# Swapping side chains on a minibinder for a Marivirga helix bundle

The target is a four helix bundle protein from Marivirga.

Target sequence: MHKFQDLDIWKRGSDLGESVYNVSAHFPSEVKFGLTSQLRRSAVSIPSNISKGAGRNSNKEFNHILGMSLGSLAEVQTQIVLASKFKFITEKNKNQLVEEIEVLRRMMYSFHQKVFV

Starting binder: MSKIARIIEQLKREVEELEREAARVRDRIYRQAAEMLIAHARFRIEEGEALERSGRATPEERAEMFQELSMVLLLVKLLRQALRELREEEAAQ

Predicted starting complex, target first:
């Protein structure tokens, strides 16, 4: 039984969180308590929910927590798209974050199928 | 009708509209964001409906569920607005 830190999805979730934090550091101060704080909260929830799921003895409980992580990932992507529309991030940074999100999303689905099947 | 039931009904309608609007946009990143957010919204709707049926939710659990549904509803509405503006830009090309 592996610790949650050995999971590729946890490591990538943490890397995505770092990327989001670095990119959002450049957001205007006017959105600090709105978009910036919400984006960072959603990004932190991804690895947090994975670590909570990894401690479960039930595949059903783990699947539910993984679903919450996928939800946080969806929130991050939506907020990145909106930030790009508002010109808070460059097109290059948007494309990089979206690729990181898609890779993580595919890995989460693959991991989910292994746990259930 | 409870606050959770009302927001679920509103979110269901907004999700249906988001799904139709996203299908008309060519930008792949916006379509992917909509697909992911739709799936997330449906997951939260199922959680909210289950919480209401249980009859055992604490006031704290109900408040947390309402807050989560409200955040998803806000994101759905904002993404819908972004899609409408993007469609206008794509049509002007």
């Amino acid at each position: 039984m592996h610790k949650f830190q050995d999971l590729d999805i946890w490591k990538r979730g943490s890397d995505l969180g770092e990327s989001v934090y670095n990119v959002s550091a450049h957001f205007p101060s006017e959105v600090k308590f709105g978009l910036t704080s919400q984006l960072r909260r959603s990004a932190v929830s991804i690895p947090s929910n994975i670590s909570k799921g990894a401690g479960r003895n039930s595949n059903k409980e783990f699947n539910h927590i993984l679903g919450m992580s996928l939800g946080s990932l969806a929130e991050v992507q939506t907020q990145i798209v909106l930030a790009s529309k508002f010109k808070f991030i460059t097109e290059k940074n948007k494309n990089q974050l979206v690729e990181e999100i898609e890779v993580l999303r595919r890995m989460m689905y693959s991991f989910h199928q292994k746990v259930f099947v | 009708m409870s606050k959770i039931a009302r927001i679920i009904e509103q979110l269901k309608r907004e999700v249906e509209e988001l799904e139709r609007e996203a299908a008309r946009v060519r930008d792949r990143i916006y379509r992917q964001a909509a697909e992911m957010l739709i799936a997330h919204a449906r997951f939260r709707i199922e959680e909210g409906e289950a919480l209401e049926r249980s009859g055992r939710a604490t006031p704290e659990e109900r408040a947390e569920m309402f807050q989560e549904l409200s955040m998803v509803l806000l994101l759905v509405k904002l993404l819908r607005q972004a899609l409408r503006e993007l469609r206008e830009e794509e049509a002007a090309q």

All structures and outcomes are computed rather than measured, with each change in binding reflecting how a structure prediction model rates that variant's interface.

1. What happens when the binder's Leu37, on helix 2, changes to Val? The variant scores far below the starting design, which remains the current lead. Leu37 only grazes the target's Ala74 and Thr78, yet with Val the binder cannot be placed reliably. Such light contacts do not explain so large a drop.

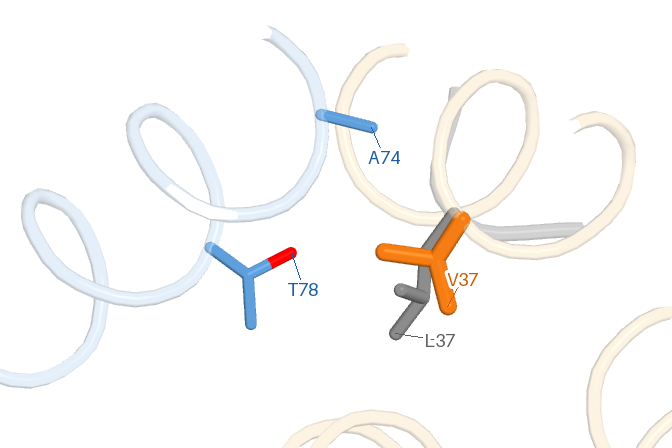
Leu37 to Val beside the target's Ala74 and Thr78, with the old side chain gray, the new one orange and target residues blue. In every panel, a dashed line is a polar contact in that particular model; the description keeps to bonds found in a majority of the models.

2. How does the binder fare with Tyr30 to Asn on helix 2 and Leu79 to Ile on helix 3? It underperforms badly in silico. Tyr30 rests against the target's Val81 and Leu79 against its Thr78, while the variant has no dependable binding position. Removing the aromatic ring or moving the leucine's branch point could each spoil the fit.

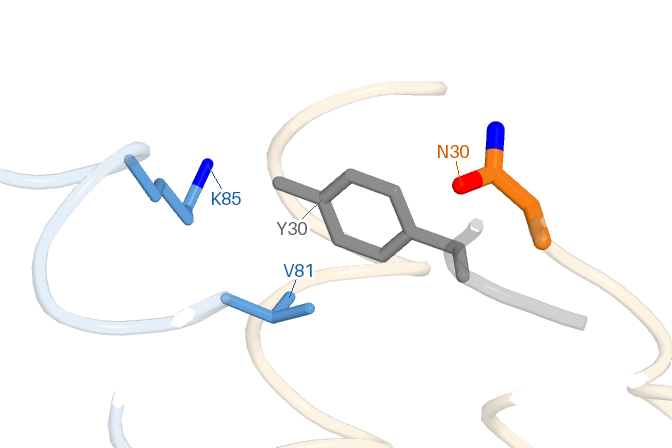
Tyr30 to Asn near the target's Val81 and Lys85, with the variant overlaid on the earlier design's pose.

3. What about Leu75 to Val and Glu89 to Ala, both on the binder's helix 3? The pair scores far below the current lead. Leu75 lies against the target's Glu75 and Thr78, whereas Glu89 just brushes its Lys85. After the swaps, placement is uncertain. Shortening the more engaged leucine seems the likelier cause, though neither swap is tested alone.

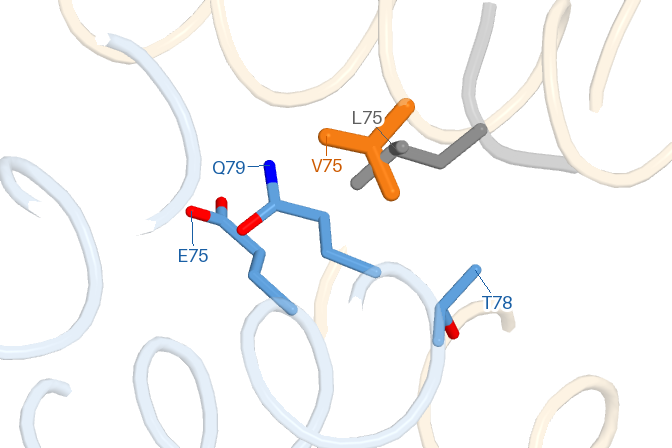
Leu75 to Val, with the target's Glu75, Thr78 and Gln79.

4. What comes of His40 to Gln on the binder's helix 2, together with Met71 to Gln on helix 3? This variant underperforms the current lead in silico. His40 fits against the target's Gly71, Ala74 and Glu75 and hydrogen bonds to that glutamate. Gln40 keeps the bond but packs only against the glycine. Gln71 trades methionine's contact with the target's Gln38 for a hydrogen bond to its Glu75, and the binder's Met36 and Phe43 lose some packing.

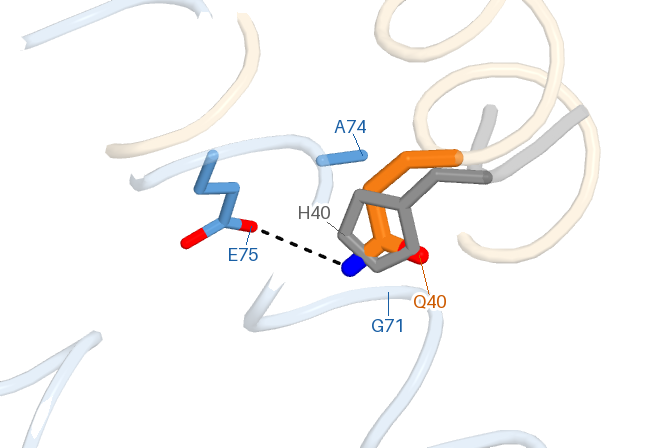
His40 to Gln among the target's Gly71, Ala74 and Glu75.

5. And the binder's His40 to Gln by itself? It scores far below the current lead. The hydrogen bond to the target's Glu75 again survives while packing on its Ala74 and Glu75 goes, and the binder's Met36 and Ala82 also lose contacts. The flat histidine ring apparently supplies a fit that hydrogen bonding alone cannot replace. The comparison also suggests that Gln71 softens the loss in round 4.

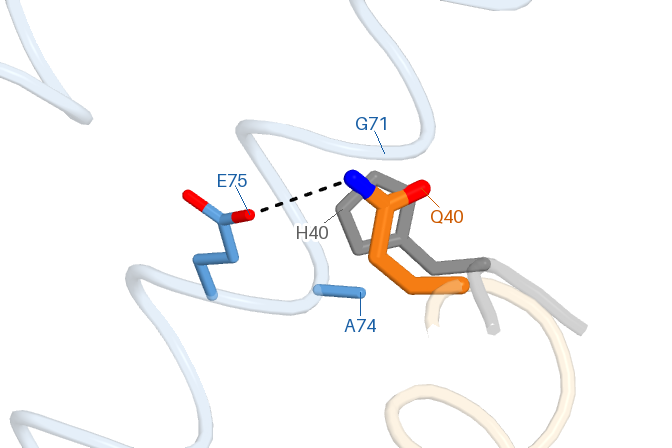
His40 to Gln, facing the target's Gly71, Ala74 and Glu75.

6. Where do Leu37 to Ile and Glu47 to Ala, both on helix 2, leave the binder? They put its score below the current lead's. Ile37 settles against the target's Ala74 and Glu75, making fuller contact than leucine does. Ala47, however, gives up glutamate's hydrogen bond and packing with the target's His64, a loss that may outweigh the new contact.

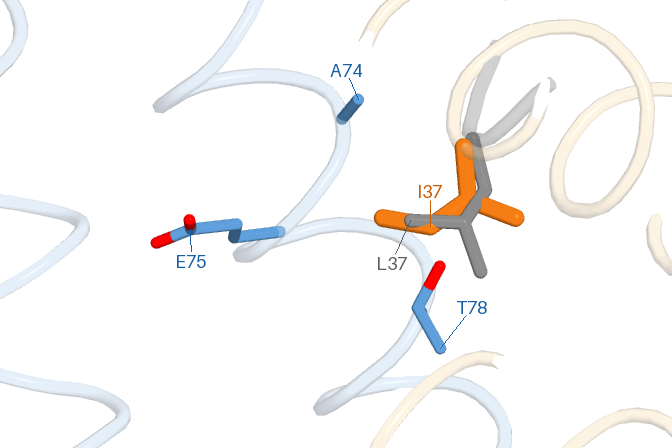
Leu37 to Ile beside the target's Ala74, Glu75 and Thr78.

7. What follows from the binder's His40 to Met, paired with Val72 to Asn on helix 3? The design underperforms heavily in silico, and no trustworthy complex emerges. Methionine cannot reproduce histidine's hydrogen bond to the target's Glu75, which Val72 only skims. That points toward position 40, without clearing the other swap.

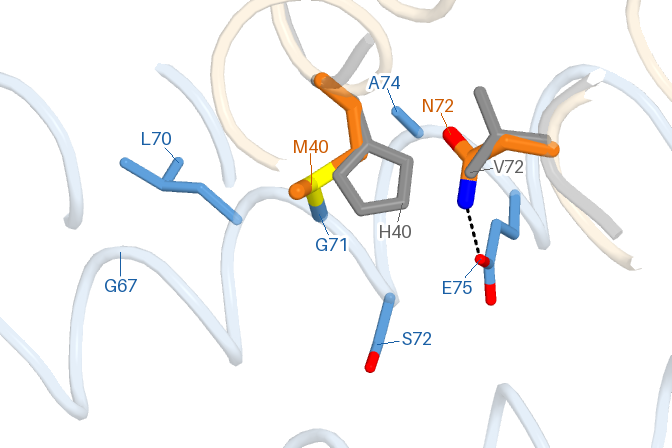
His40 to Met and Val72 to Asn, with target residues including Gly71, Ala74 and Glu75.

8. How does the binder respond to Ala33 to Gln on helix 2 and Gln67 to Ile on helix 3? Its score falls far below the current lead's. Ala33 tucks against the target's Gln77, while the binder's Gln67 has no lasting partner on the target. The variant finds no convincing position, perhaps because glutamine needs more room than alanine's methyl group.

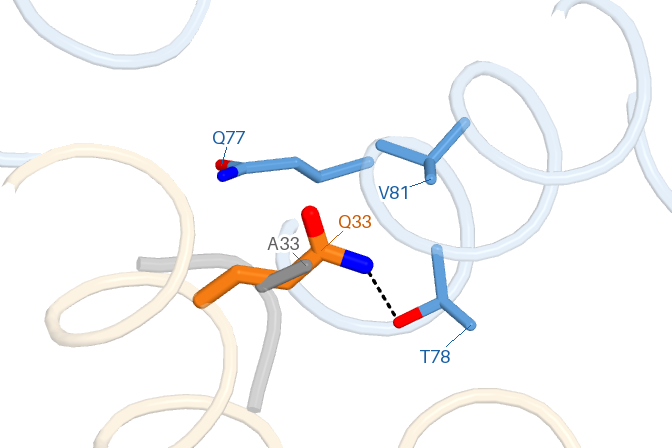
Ala33 to Gln near the target's Gln77, Thr78 and Val81.

9. What does reversing a binder charge with Glu47 to Arg do? The variant scores below the current lead. Both side chains touch and hydrogen bond to the target's His64, so the contacts leave the drop unexplained. An acidic partner may suit that histidine better than a long, positive one.

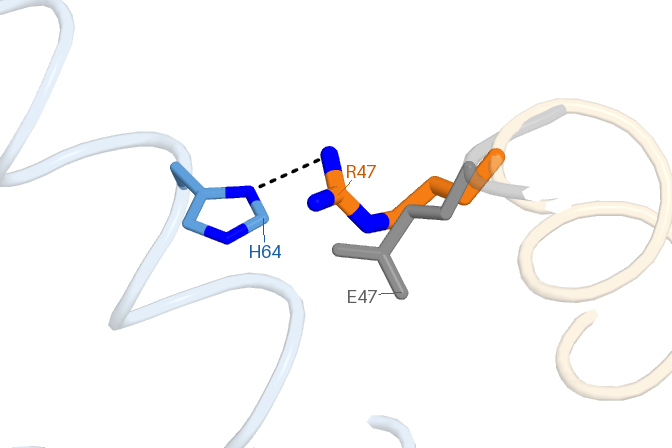
Glu47 to Arg next to the target's His64.

10. What if the binder takes Phe43 to Gln on helix 2 and Glu85 to Ala on helix 3? It underperforms the current lead in silico. The Phe43 ring covers the target's His64, Gly67 and Met68, where Gln43 makes no stable contact, and the binder's Glu47 also lets go of that histidine. Ala85 forfeits a salt bridge to the target's Lys85. Either swap could account for the result.

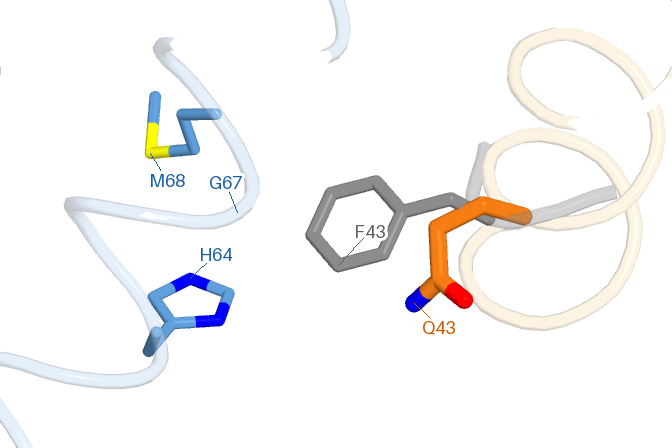
Phe43 to Gln, with the target's His64, Gly67 and Met68.

11. How do the binder swaps Tyr30 to His and His40 to Ser turn out? Together they score far below the current lead, leaving the binding position unresolved. Serine is probably too small to cover the target's Gly71, Ala74 and Glu75, and histidine offers its Val81 a smaller, more polar ring than tyrosine does.

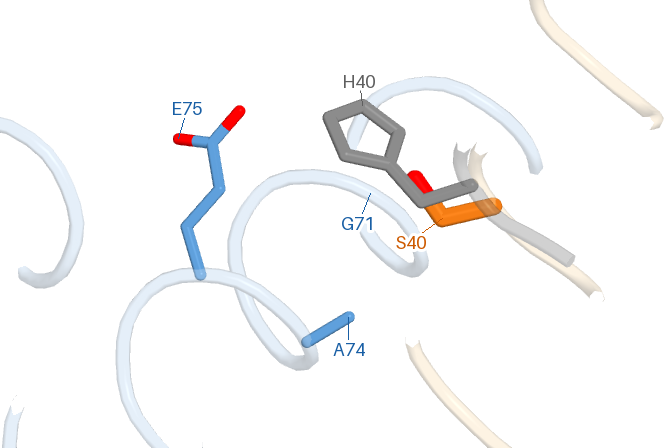
His40 to Ser beside the target's Gly71, Ala74 and Glu75.

12. What is the effect of Met1 to Glu, in a loop at the binder's start, along with His40 to Glu? The combination scores below the current lead. Neither residue at position 1 engages the target. Glu40 still meets the target's Gly71 and Glu75, but the hydrogen bond gives way to neighbouring negative charges. Repulsion may contribute, although neutral Gln40 alone fares worse, so charge is unlikely to be the whole story.

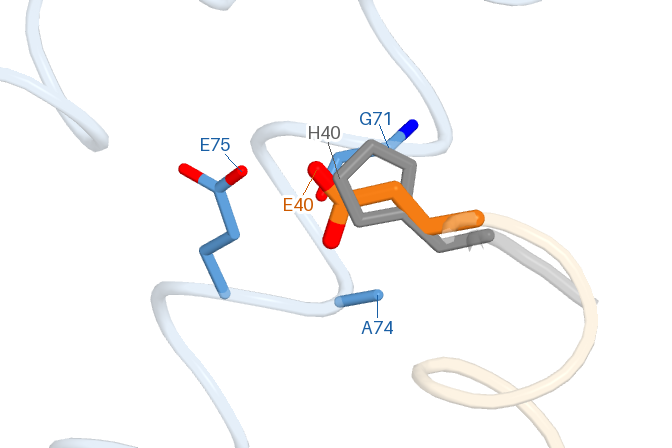
His40 to Glu opposite the target's Gly71, Ala74 and Glu75.

13. What about Ala33 to Asn with His40 to Asp in the binder? In silico, the pair underperforms by a wide margin and yields no reliable pose. Asparagine may crowd the target's Gln77, where alanine fits, while aspartate replaces the ring bonded to the target's Glu75 with a short, negative side chain.

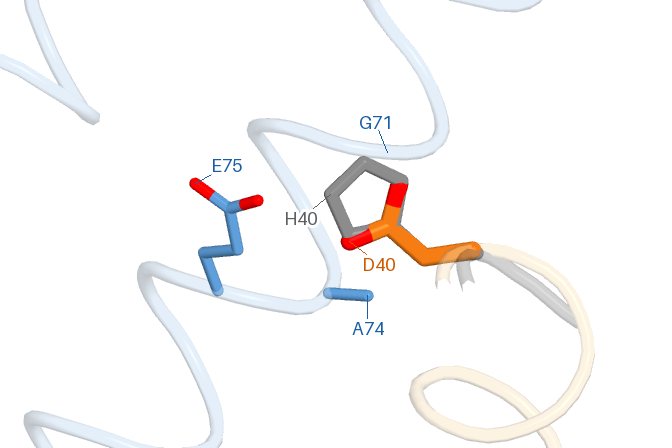
His40 to Asp, with the target's Gly71, Ala74 and Glu75.

14. How does the binder's Met71 to Gln do on its own? It outperforms the starting design in silico and becomes the current lead. Met71 leans on the target's Gln38, whereas Gln71 lightly touches its Gln38, Glu75 and Gln79. An amide plausibly suits these polar surroundings, though no firm new contact explains the gain and the hydrogen bond from round 4 is absent.

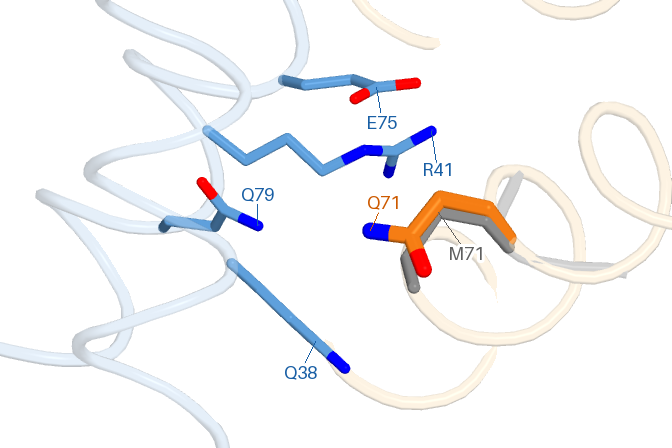
Met71 to Gln among the target's Gln38, Arg41, Glu75 and Gln79.

15. What do Met36 to Gln and Glu47 to Asp do on the binder's helix 2? They score above the current lead, and both are carried forward with Gln71. Met36 contacts the target's Leu73, Ala74, Gln77, Ile101 and Arg105. Gln36 keeps only the alanine and arginine, but adds a hydrogen bond to the latter. Asp47 preserves the bond to the target's His64 with a shorter side chain. Nearby, the binder's Gln32 gains a hydrogen bond to the target's Gln77, and the binder's Glu68 no longer sits close to the like-charged target Glu75. Better polar pairing may be responsible, but neither swap can be credited alone.

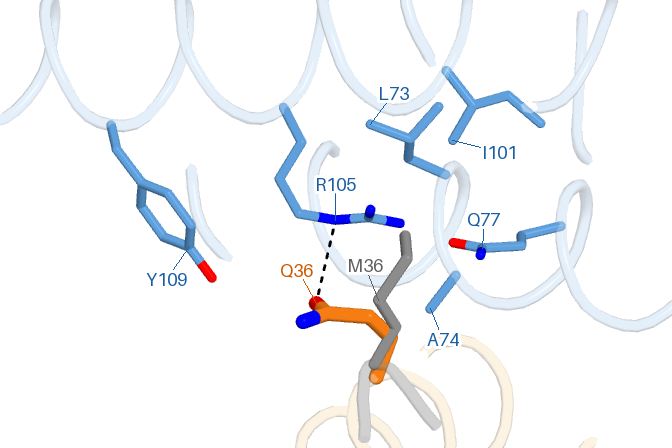
Met36 to Gln, with target residues including Ala74, Gln77, Ile101 and Arg105.

16. What happens with the single binder swap Ala33 to Lys? The score drops far below the current lead's. Alanine's close fit against the target's Gln77 gives way to a complex that cannot be modelled with confidence. Together with Gln and Asn in rounds 8 and 13, this suggests there is little room for a larger side chain.

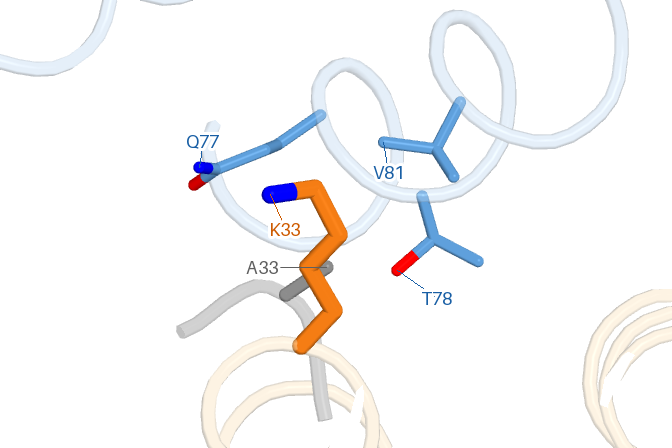
Ala33 to Lys beside the target's Gln77, Thr78 and Val81.

17. How does the binder fare with Gln32 to Asn on helix 2 and Leu78 to Gln on helix 3? It outperforms the current lead in silico and takes its place. Asn32 retains the hydrogen bond to the target's Gln77 but stops packing against its Glu102. Gln78 rests on the target's Leu82, as leucine does. These contacts give no clear reason for the gain.

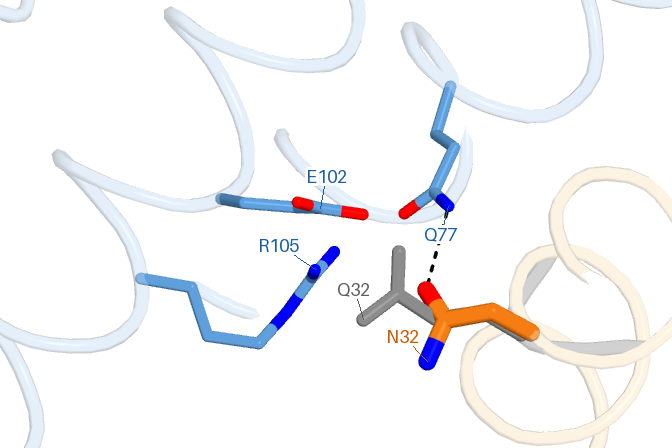
Gln32 to Asn near the target's Gln77, Glu102 and Arg105.

18. What results from Leu74 to Phe and Glu85 to Asp on the binder's helix 3? The variant scores about level with the current lead, and neither swap is kept. Phe74, like leucine, only grazes the target's Gln38. Asp85 maintains the packing and salt bridge with its Lys85, suggesting that either acid can serve.

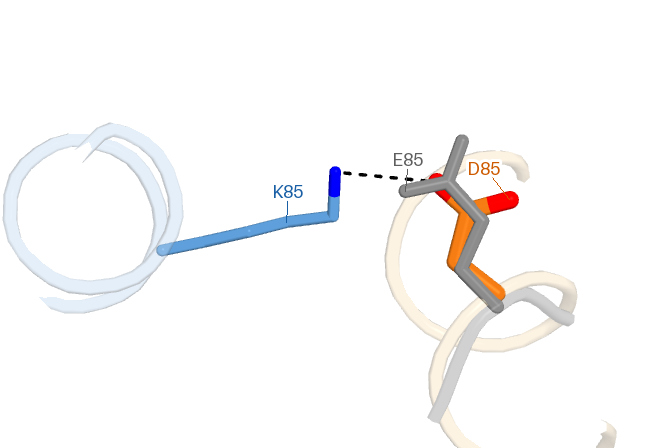
Glu85 to Asp next to the target's Lys85.

19. What does Arg28 to Gln do on the binder's helix 2? It performs about the same in silico, so the current lead stands. Arg28 forms a salt bridge with the target's Glu102, while Gln28 makes no persistent contact. The bridge seems to add little, perhaps because water competes for both charges.

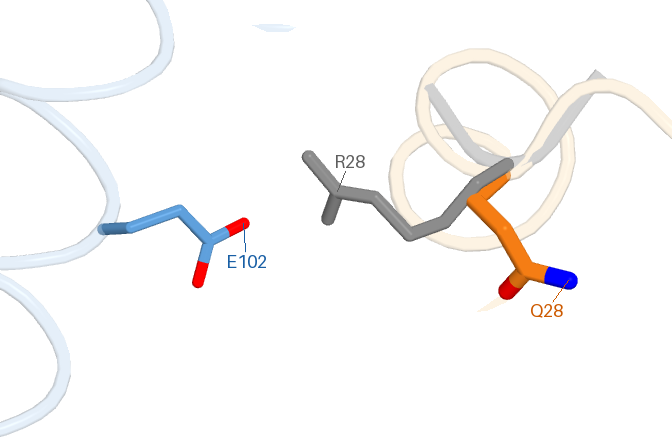
Arg28 to Gln beside the target's Glu102.

The best design comes from round 17 and carries Gln32 to Asn, Met36 to Gln, Glu47 to Asp, Met71 to Gln and Leu78 to Gln. It scores far above the start, and its interface is predicted with confidence.

Final binder: MSKIARIIEQLKREVEELEREAARVRDRIYRNAAEQLIAHARFRIEDGEALERSGRATPEERAEMFQELSQVLLLVKQLRQALRELREEEAAQ

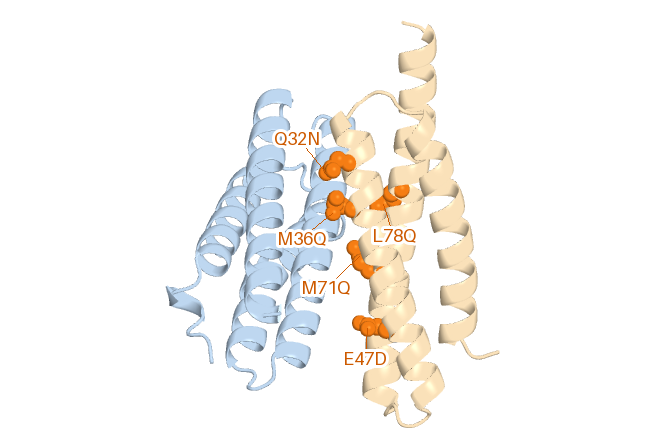
The whole final complex, with the target pale blue, the binder pale orange and side chains that differ from the start as orange spheres.

For this target, the predictions favor a closely fitted centre on the binder's helix 2: a small Ala33 against the target's Gln77, leucine at 37, and a His40 ring that both packs against and hydrogen bonds to the target's Glu75. They also favor keeping the binder's aromatic Tyr30 and Phe43, over the target's Val81 and Met68, and its Leu75 and Leu79 along the target's Thr78, although that evidence comes from paired swaps.

Around this centre, the predictions favor polar binder side chains. Gln71 helps by itself, while Gln36 with Asp47, and Asn32 with Gln78, help as pairs. Either acid at 85 complements the target's Lys85, and the binder's Arg28 appears dispensable. They weigh against enlarging Ala33, replacing His40, shortening Leu37 to Val or putting arginine opposite the target's His64.